# Antibody variants against an HTH merR-type domain-containing protein

Target sequence: MRIGELCAKTGLSKETVRYYERQGLLENIPQPNRSNNYKVYSAVDLQRLNMIKHAKMLGFTLAEIAEVLAVWVDDKFTAEQKQASLRRKLQQLEEKEAALTELRARMKNALNKVGQPCVDAF

Starting antibody Fv: VH: EVQLVQSGAEVKKPGESLKISCKGSGYIFTNYSMGWVRQMPGKGLEWMGIIRPKNSQTRYSPSFQGQVTISADKSITTAYLQWSSLKASDTAMYYCARGLPPIGFSYWGQGTLVTVSS VL: DIVMTQTPLSSPVTLGQPASISCRSSQSLQELFNDIILSWLQQRPGQPPRLLIYDASKRASGVPDRFSGSGAGTDFTLKISRVEAEDVGVYYCMQFDDLPFTFGGGTKVEIK

The target is an HTH merR-type domain-containing protein. The modelled site includes a helical stretch from Glu15 to Gln23, the following loop from Gly24 to Pro32, and a second, mostly helical surface around Lys56 and Leu62 to Val71.

All structures and effects here are computed rather than measured, with outcomes drawn from comparing predicted interfaces. Binder residues carry H: for the heavy chain or L: for the light chain, and unprefixed residues belong to the target. Numbering is sequential along each chain. The starting design has no reliable placement on the target, so its contacts are unknown.

## 1. L:p.Glu31Phe

The first candidate trades an acidic side chain in CDR-L1, with no known partner, for an aromatic ring. Predicted binding is essentially unchanged. The placement remains uncertain, and the starting design is kept.

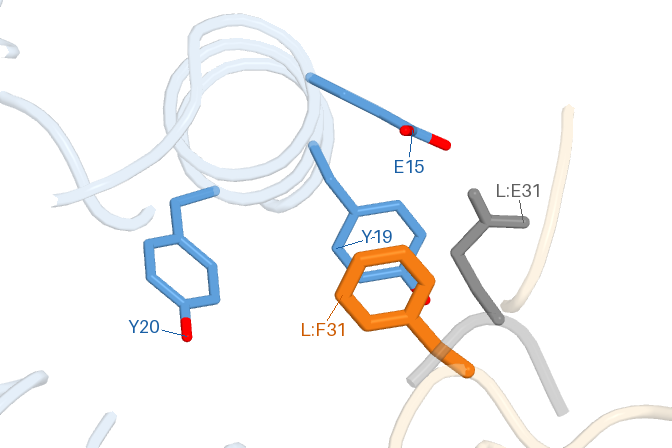
L:p.Glu31Phe with target Glu15, Tyr19 and Tyr20, showing the old side chain in gray, the new one in orange and the target residues in blue. In every panel, a dashed line is a polar contact in that particular model; some don't hold up in repeat predictions, and the text doesn't count them.

## 2. L:p.Asp35Tyr

A bulky tyrosine replaces a small CDR-L1 aspartate whose contacts are unknown. This candidate is expected to be a weaker binder and is set aside. Neither version has a pose dependable enough to show why.

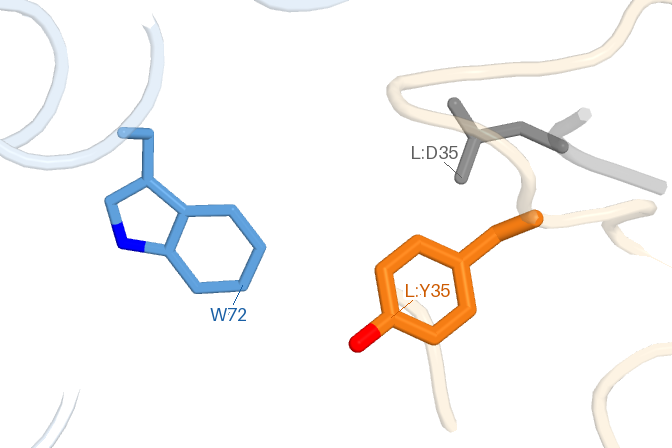
L:p.Asp35Tyr with target Trp72, the old binder overlaid on the new pose.

## 3. H:p.Pro101Thr

In CDR-H3, a proline becomes a polar, less constrained threonine. The change is predicted to weaken binding and is dropped. No contacts can be assigned, though the proline may help hold the loop's shape.

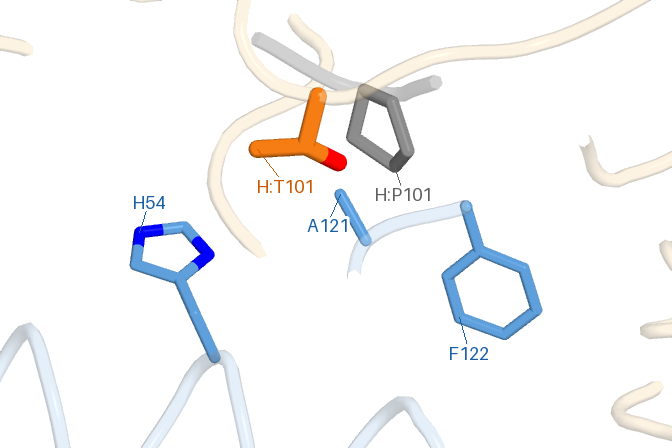
H:p.Pro101Thr with target His54, Ala121 and Phe122, the old binder overlaid on the new pose.

## 4. H:p.Arg52Ile

This CDR-H2 change removes a positive charge and the side chain's hydrogen-bond donors. Predicted binding is weaker, so the arginine stays. Without a settled pose, the cause is unclear.

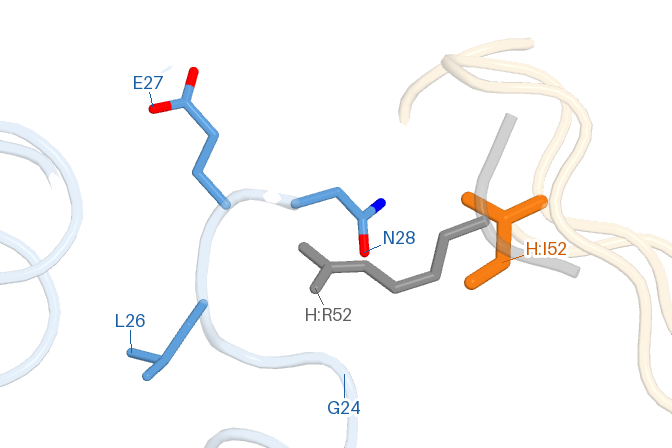
H:p.Arg52Ile with target Gly24, Leu26, Glu27 and Asn28.

## 5. H:p.Leu100Phe

A CDR-H3 leucine gives way to a larger, flatter hydrophobic residue. The result is expected to be a weaker binder, for reasons the uncertain structure cannot reveal. Leucine is retained.

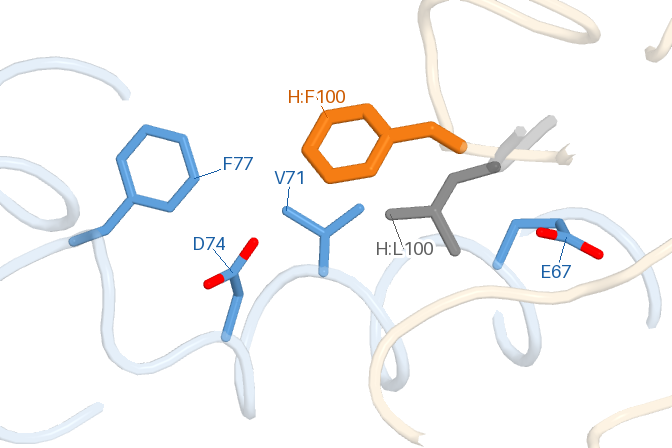
H:p.Leu100Phe with target Glu67, Val71, Asp74 and Phe77, the old binder overlaid on the new pose.

## 6. L:p.Ile37Leu + L:p.Asp55Leu

One change moves a side-chain branch in CDR-L1, and the other removes a negative charge from CDR-L2. Together they are predicted to weaken binding, and neither is kept. The pose is unresolved, and their effects cannot be separated.

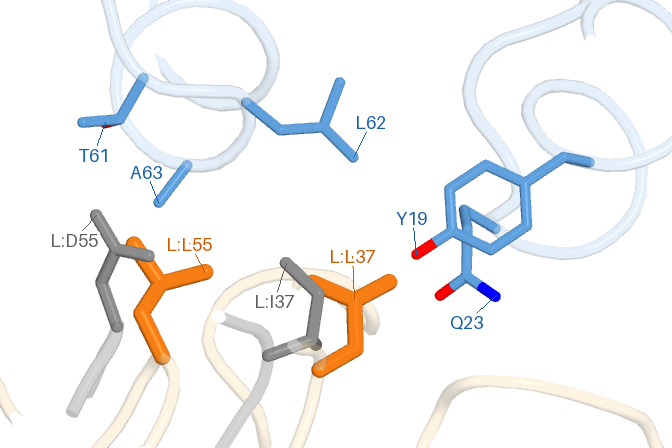
L:p.Ile37Leu + L:p.Asp55Leu with target Tyr19, Gln23, Thr61, Leu62 and Ala63.

## 7. H:p.Pro102Glu + L:p.Asp55Ile

A CDR-H3 proline turns acidic while the CDR-L2 aspartate turns hydrophobic. Predicted binding is weaker, with no trustworthy contacts to implicate either change. The starting sequence remains the best design so far.

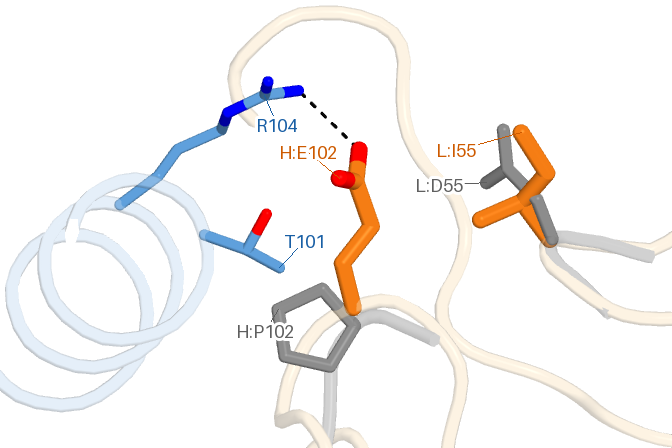
H:p.Pro102Glu + L:p.Asp55Ile with target Thr101 and Arg104, the old binder overlaid on the new pose.

## 8. L:p.Phe96Thr

In CDR-L3, a large aromatic residue with no assignable contacts becomes a small polar one. This candidate is expected to be a stronger binder and becomes the best design so far.

The antibody now takes a well-defined position, with the backbone of L:Thr96 hydrogen-bonded to target Gln23. Because that bond does not use the threonine hydroxyl, the benefit is probably indirect. Removing the ring may let the loop settle against the target helix.

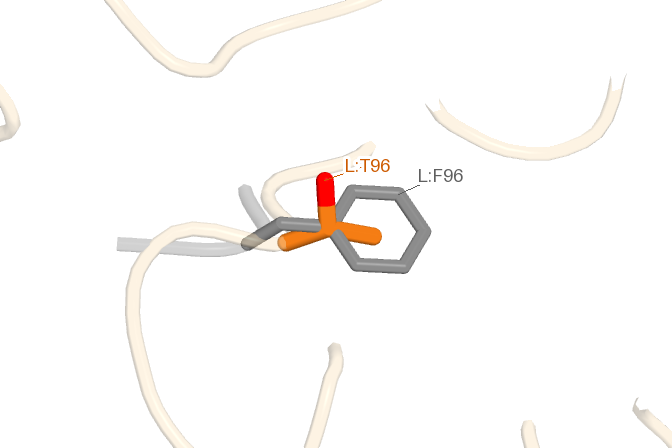
L:p.Phe96Thr, with no target residue near enough to be drawn.

## 9. L:p.Lys58Trp

L:Lys58 in CDR-L2 forms a salt bridge with target Glu64, and this candidate substitutes tryptophan. The change is predicted to weaken binding and is discarded. Tryptophan finds no lasting partner on the target, so the likely cost is a charge pair lost with nothing in return.

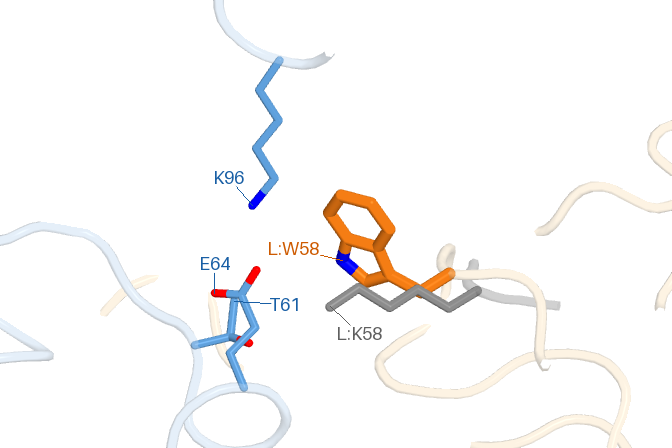
L:p.Lys58Trp with target Thr61, Glu64 and Lys96.

## 10. L:p.Glu31Phe + L:p.Asp97Phe

Two acidic residues become phenylalanines. L:Glu31 in CDR-L1 has no consistent contact, while L:Asp97 in CDR-L3 hydrogen-bonds to target Tyr19 and, through its backbone, to Gln23. Predicted binding is stronger, and both changes join L:Thr96 in the best design so far.

L:Phe31 lies against target Glu15, Thr16 and Tyr19. L:Phe97 also rests on Tyr19, and its backbone bonds to Arg22 and Gln23. Nearby, L:Leu32 now meets Thr16 and L:Ile37 meets Gln23. H:Lys54 loses contact with Glu27, L:Phe33 loses its backbone bond to Lys56, and H:Arg59 no longer sits near the like-charged Lys39.

Enclosing Tyr19 with aromatic rings plausibly outweighs the lost interactions. Neither change earns sole credit, since L:p.Glu31Phe has been tried alone only in the starting design, without L:Thr96.

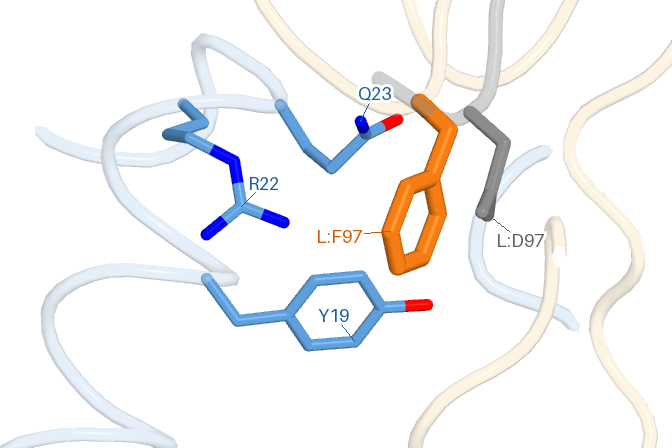
L:p.Asp97Phe with target Tyr19, Arg22 and Gln23.

## 11. H:p.Pro101Arg

H:Pro101 in CDR-H3, which sits against target Gln23, becomes a long, positively charged arginine. This candidate is expected to be a much weaker binder and is dropped. The complex loses its defined pose. As threonine also fares worse here, proline's compact shape and backbone constraint may both matter.

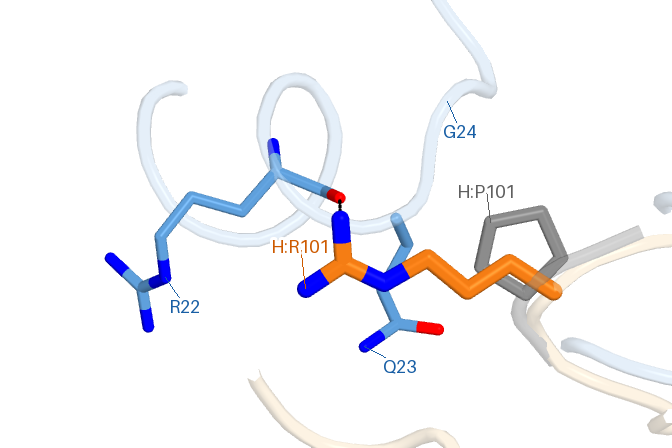
H:p.Pro101Arg with target Arg22, Gln23 and Gly24.

## 12. L:p.Phe31Asn

A small amide replaces the CDR-L1 ring that covers target Glu15, Thr16 and Tyr19. Predicted binding is far weaker, and phenylalanine stays. The variant cannot be placed reliably, perhaps because asparagine offers too little nonpolar surface to this face of the helix.

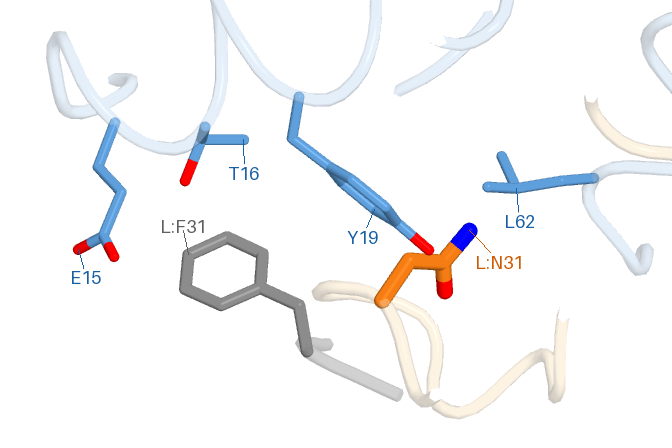
L:p.Phe31Asn with target Glu15, Thr16, Tyr19 and Leu62.

## 13. L:p.Ile37Phe

L:Ile37 in CDR-L1 touches target Gln23 and is here enlarged to phenylalanine. The change is predicted to weaken binding sharply and is not kept. No dependable pose remains, so crowding near Gln23 is only a possible explanation.

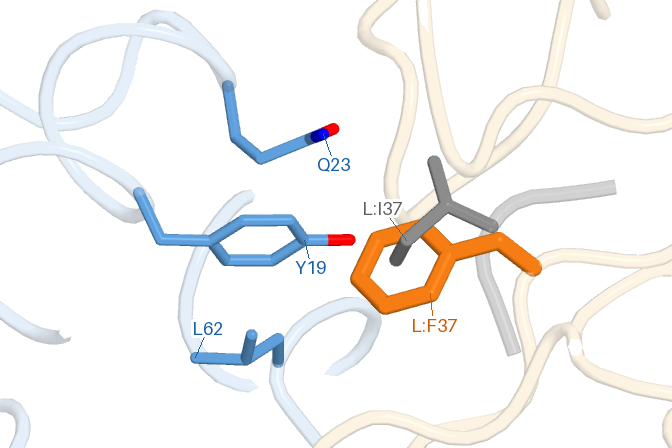
L:p.Ile37Phe with target Tyr19, Gln23 and Leu62.

## 14. L:p.Asp35Tyr

This CDR-L1 change returns in a new setting. L:Asp35 now forms a salt bridge with target Lys56, lies against Leu62 and hydrogen-bonds to that residue's backbone. With tyrosine, predicted binding is much weaker, so aspartate is retained.

The placement becomes uncertain. A short carboxylate can pair with lysine while accepting a backbone hydrogen bond, a double role that a large neutral ring is unlikely to fill.

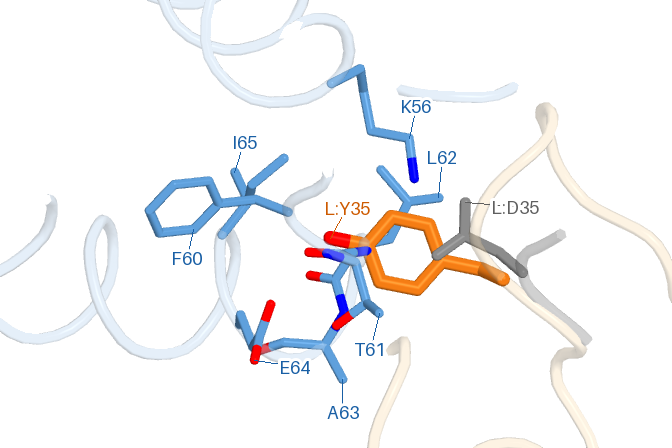
L:p.Asp35Tyr with target Lys56 and Phe60 through Ile65.

## 15. L:p.Leu99Tyr

L:Leu99 in CDR-L3, which makes no persistent target contact, becomes tyrosine. The change is predicted to strengthen binding and is carried into the best design so far.

L:Tyr99 rests against target Arg22 and Pro30. The heavy chain also gains contacts, as the H:Thr58 backbone bonds to Gln31 and H:Arg59 meets Pro32. The longer aromatic side chain seems to bridge the target's helix and loop, which may steady that loop against CDR-H2.

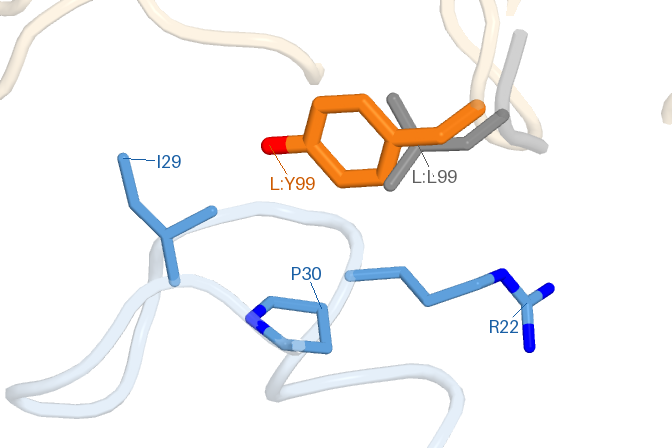
L:p.Leu99Tyr with target Arg22, Ile29 and Pro30.

## 16. L:p.Phe31Leu

The CDR-L1 ring on target Glu15, Thr16 and Tyr19 is exchanged for an aliphatic side chain. This candidate is expected to be a far weaker binder and is set aside.

Its pose is poorly defined. Taken with the asparagine result, this suggests that a broad, flat ring matters beyond hydrophobicity alone. The need may depend on neighbours such as L:Phe97, because candidate 8 holds a pose with glutamate here.

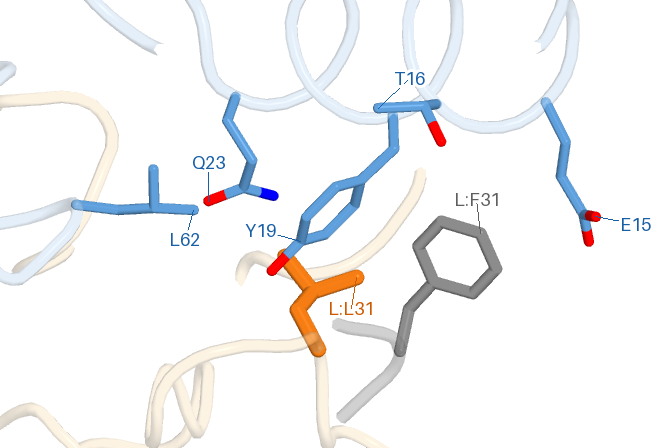
L:p.Phe31Leu with target Glu15, Thr16, Tyr19, Gln23 and Leu62.

## 17. L:p.Phe97Tyr

A hydroxyl is added to L:Phe97 in CDR-L3, which contacts target Tyr19 and bonds through its backbone to Arg22 and Gln23. Predicted binding is about the same, and phenylalanine is kept. Tyrosine preserves those contacts, while L:Asp35 additionally touches Thr61. The shared ring and backbone appear to do the work.

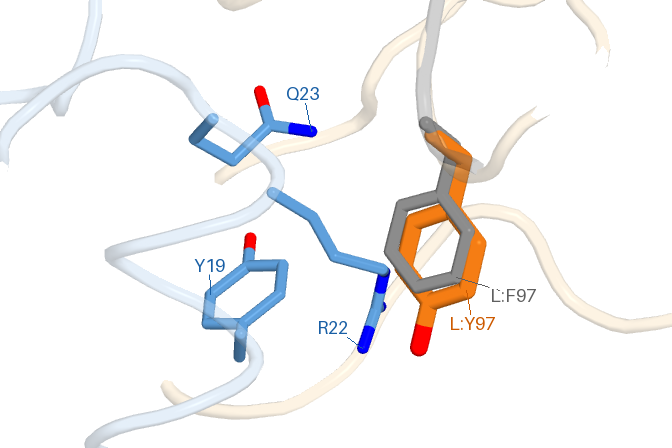
L:p.Phe97Tyr with target Tyr19, Arg22 and Gln23.

## The final design

Candidate 15 is the best overall, carrying L:p.Glu31Phe + L:p.Phe96Thr + L:p.Asp97Phe + L:p.Leu99Tyr. Its interface is modelled with confidence, and it is expected to be a much stronger binder than the starting design.

Final sequence: VH: EVQLVQSGAEVKKPGESLKISCKGSGYIFTNYSMGWVRQMPGKGLEWMGIIRPKNSQTRYSPSFQGQVTISADKSITTAYLQWSSLKASDTAMYYCARGLPPIGFSYWGQGTLVTVSS VL: DIVMTQTPLSSPVTLGQPASISCRSSQSLQFLFNDIILSWLQQRPGQPPRLLIYDASKRASGVPDRFSGSGAGTDFTLKISRVEAEDVGVYYCMQTFDYPFTFGGGTKVEIK

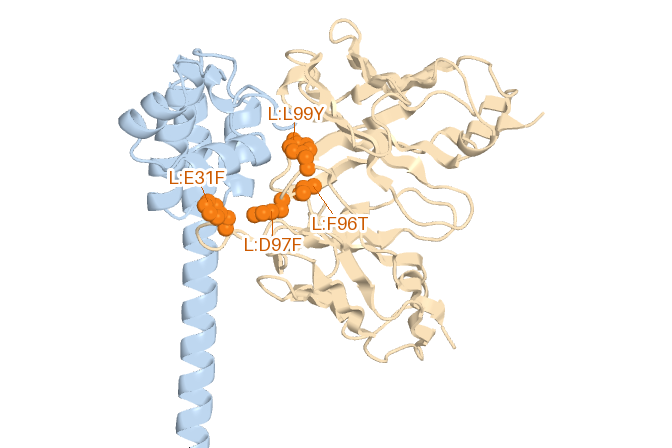
The whole final complex, with the target in pale blue, the binder in pale orange and side chains that differ from the start as orange spheres.

## What this target wants from a binder

The predictions favor aromatic packing along the target helix bearing Tyr19 and Arg22. That means phenylalanine at L:31, phenylalanine or tyrosine at L:97, and tyrosine at L:99 reaching to Pro30. They prefer a small threonine to phenylalanine at L:96, where the CDR-L3 backbone bonds to Gln23. Compact L:Ile37 and H:Pro101 also meet Gln23, while acidic L:Asp35 engages Lys56 and the Leu62 backbone.

The heavy chain supplies much of the remaining modelled interface. H:Arg52, H:Asn55, H:Gln57 and H:Arg59 hydrogen-bond to the target backbone between Leu26 and Pro30. Nonpolar H:Leu100, H:Pro102 and H:Ile103 cover the helix around Ala63, Ala66 and Glu67. Among these, only H:Arg52 and H:Leu100 are varied singly, and each is preferred to its replacement.

The predictions argue against asparagine or leucine at L:31, bulky rings at L:35 and L:37, and replacing H:Pro101. They also favor lysine over tryptophan at L:58, although its salt bridge is not among the final contacts. Added aromatic bulk appears useful only where a ring has room to lie against the target without displacing a charge pair.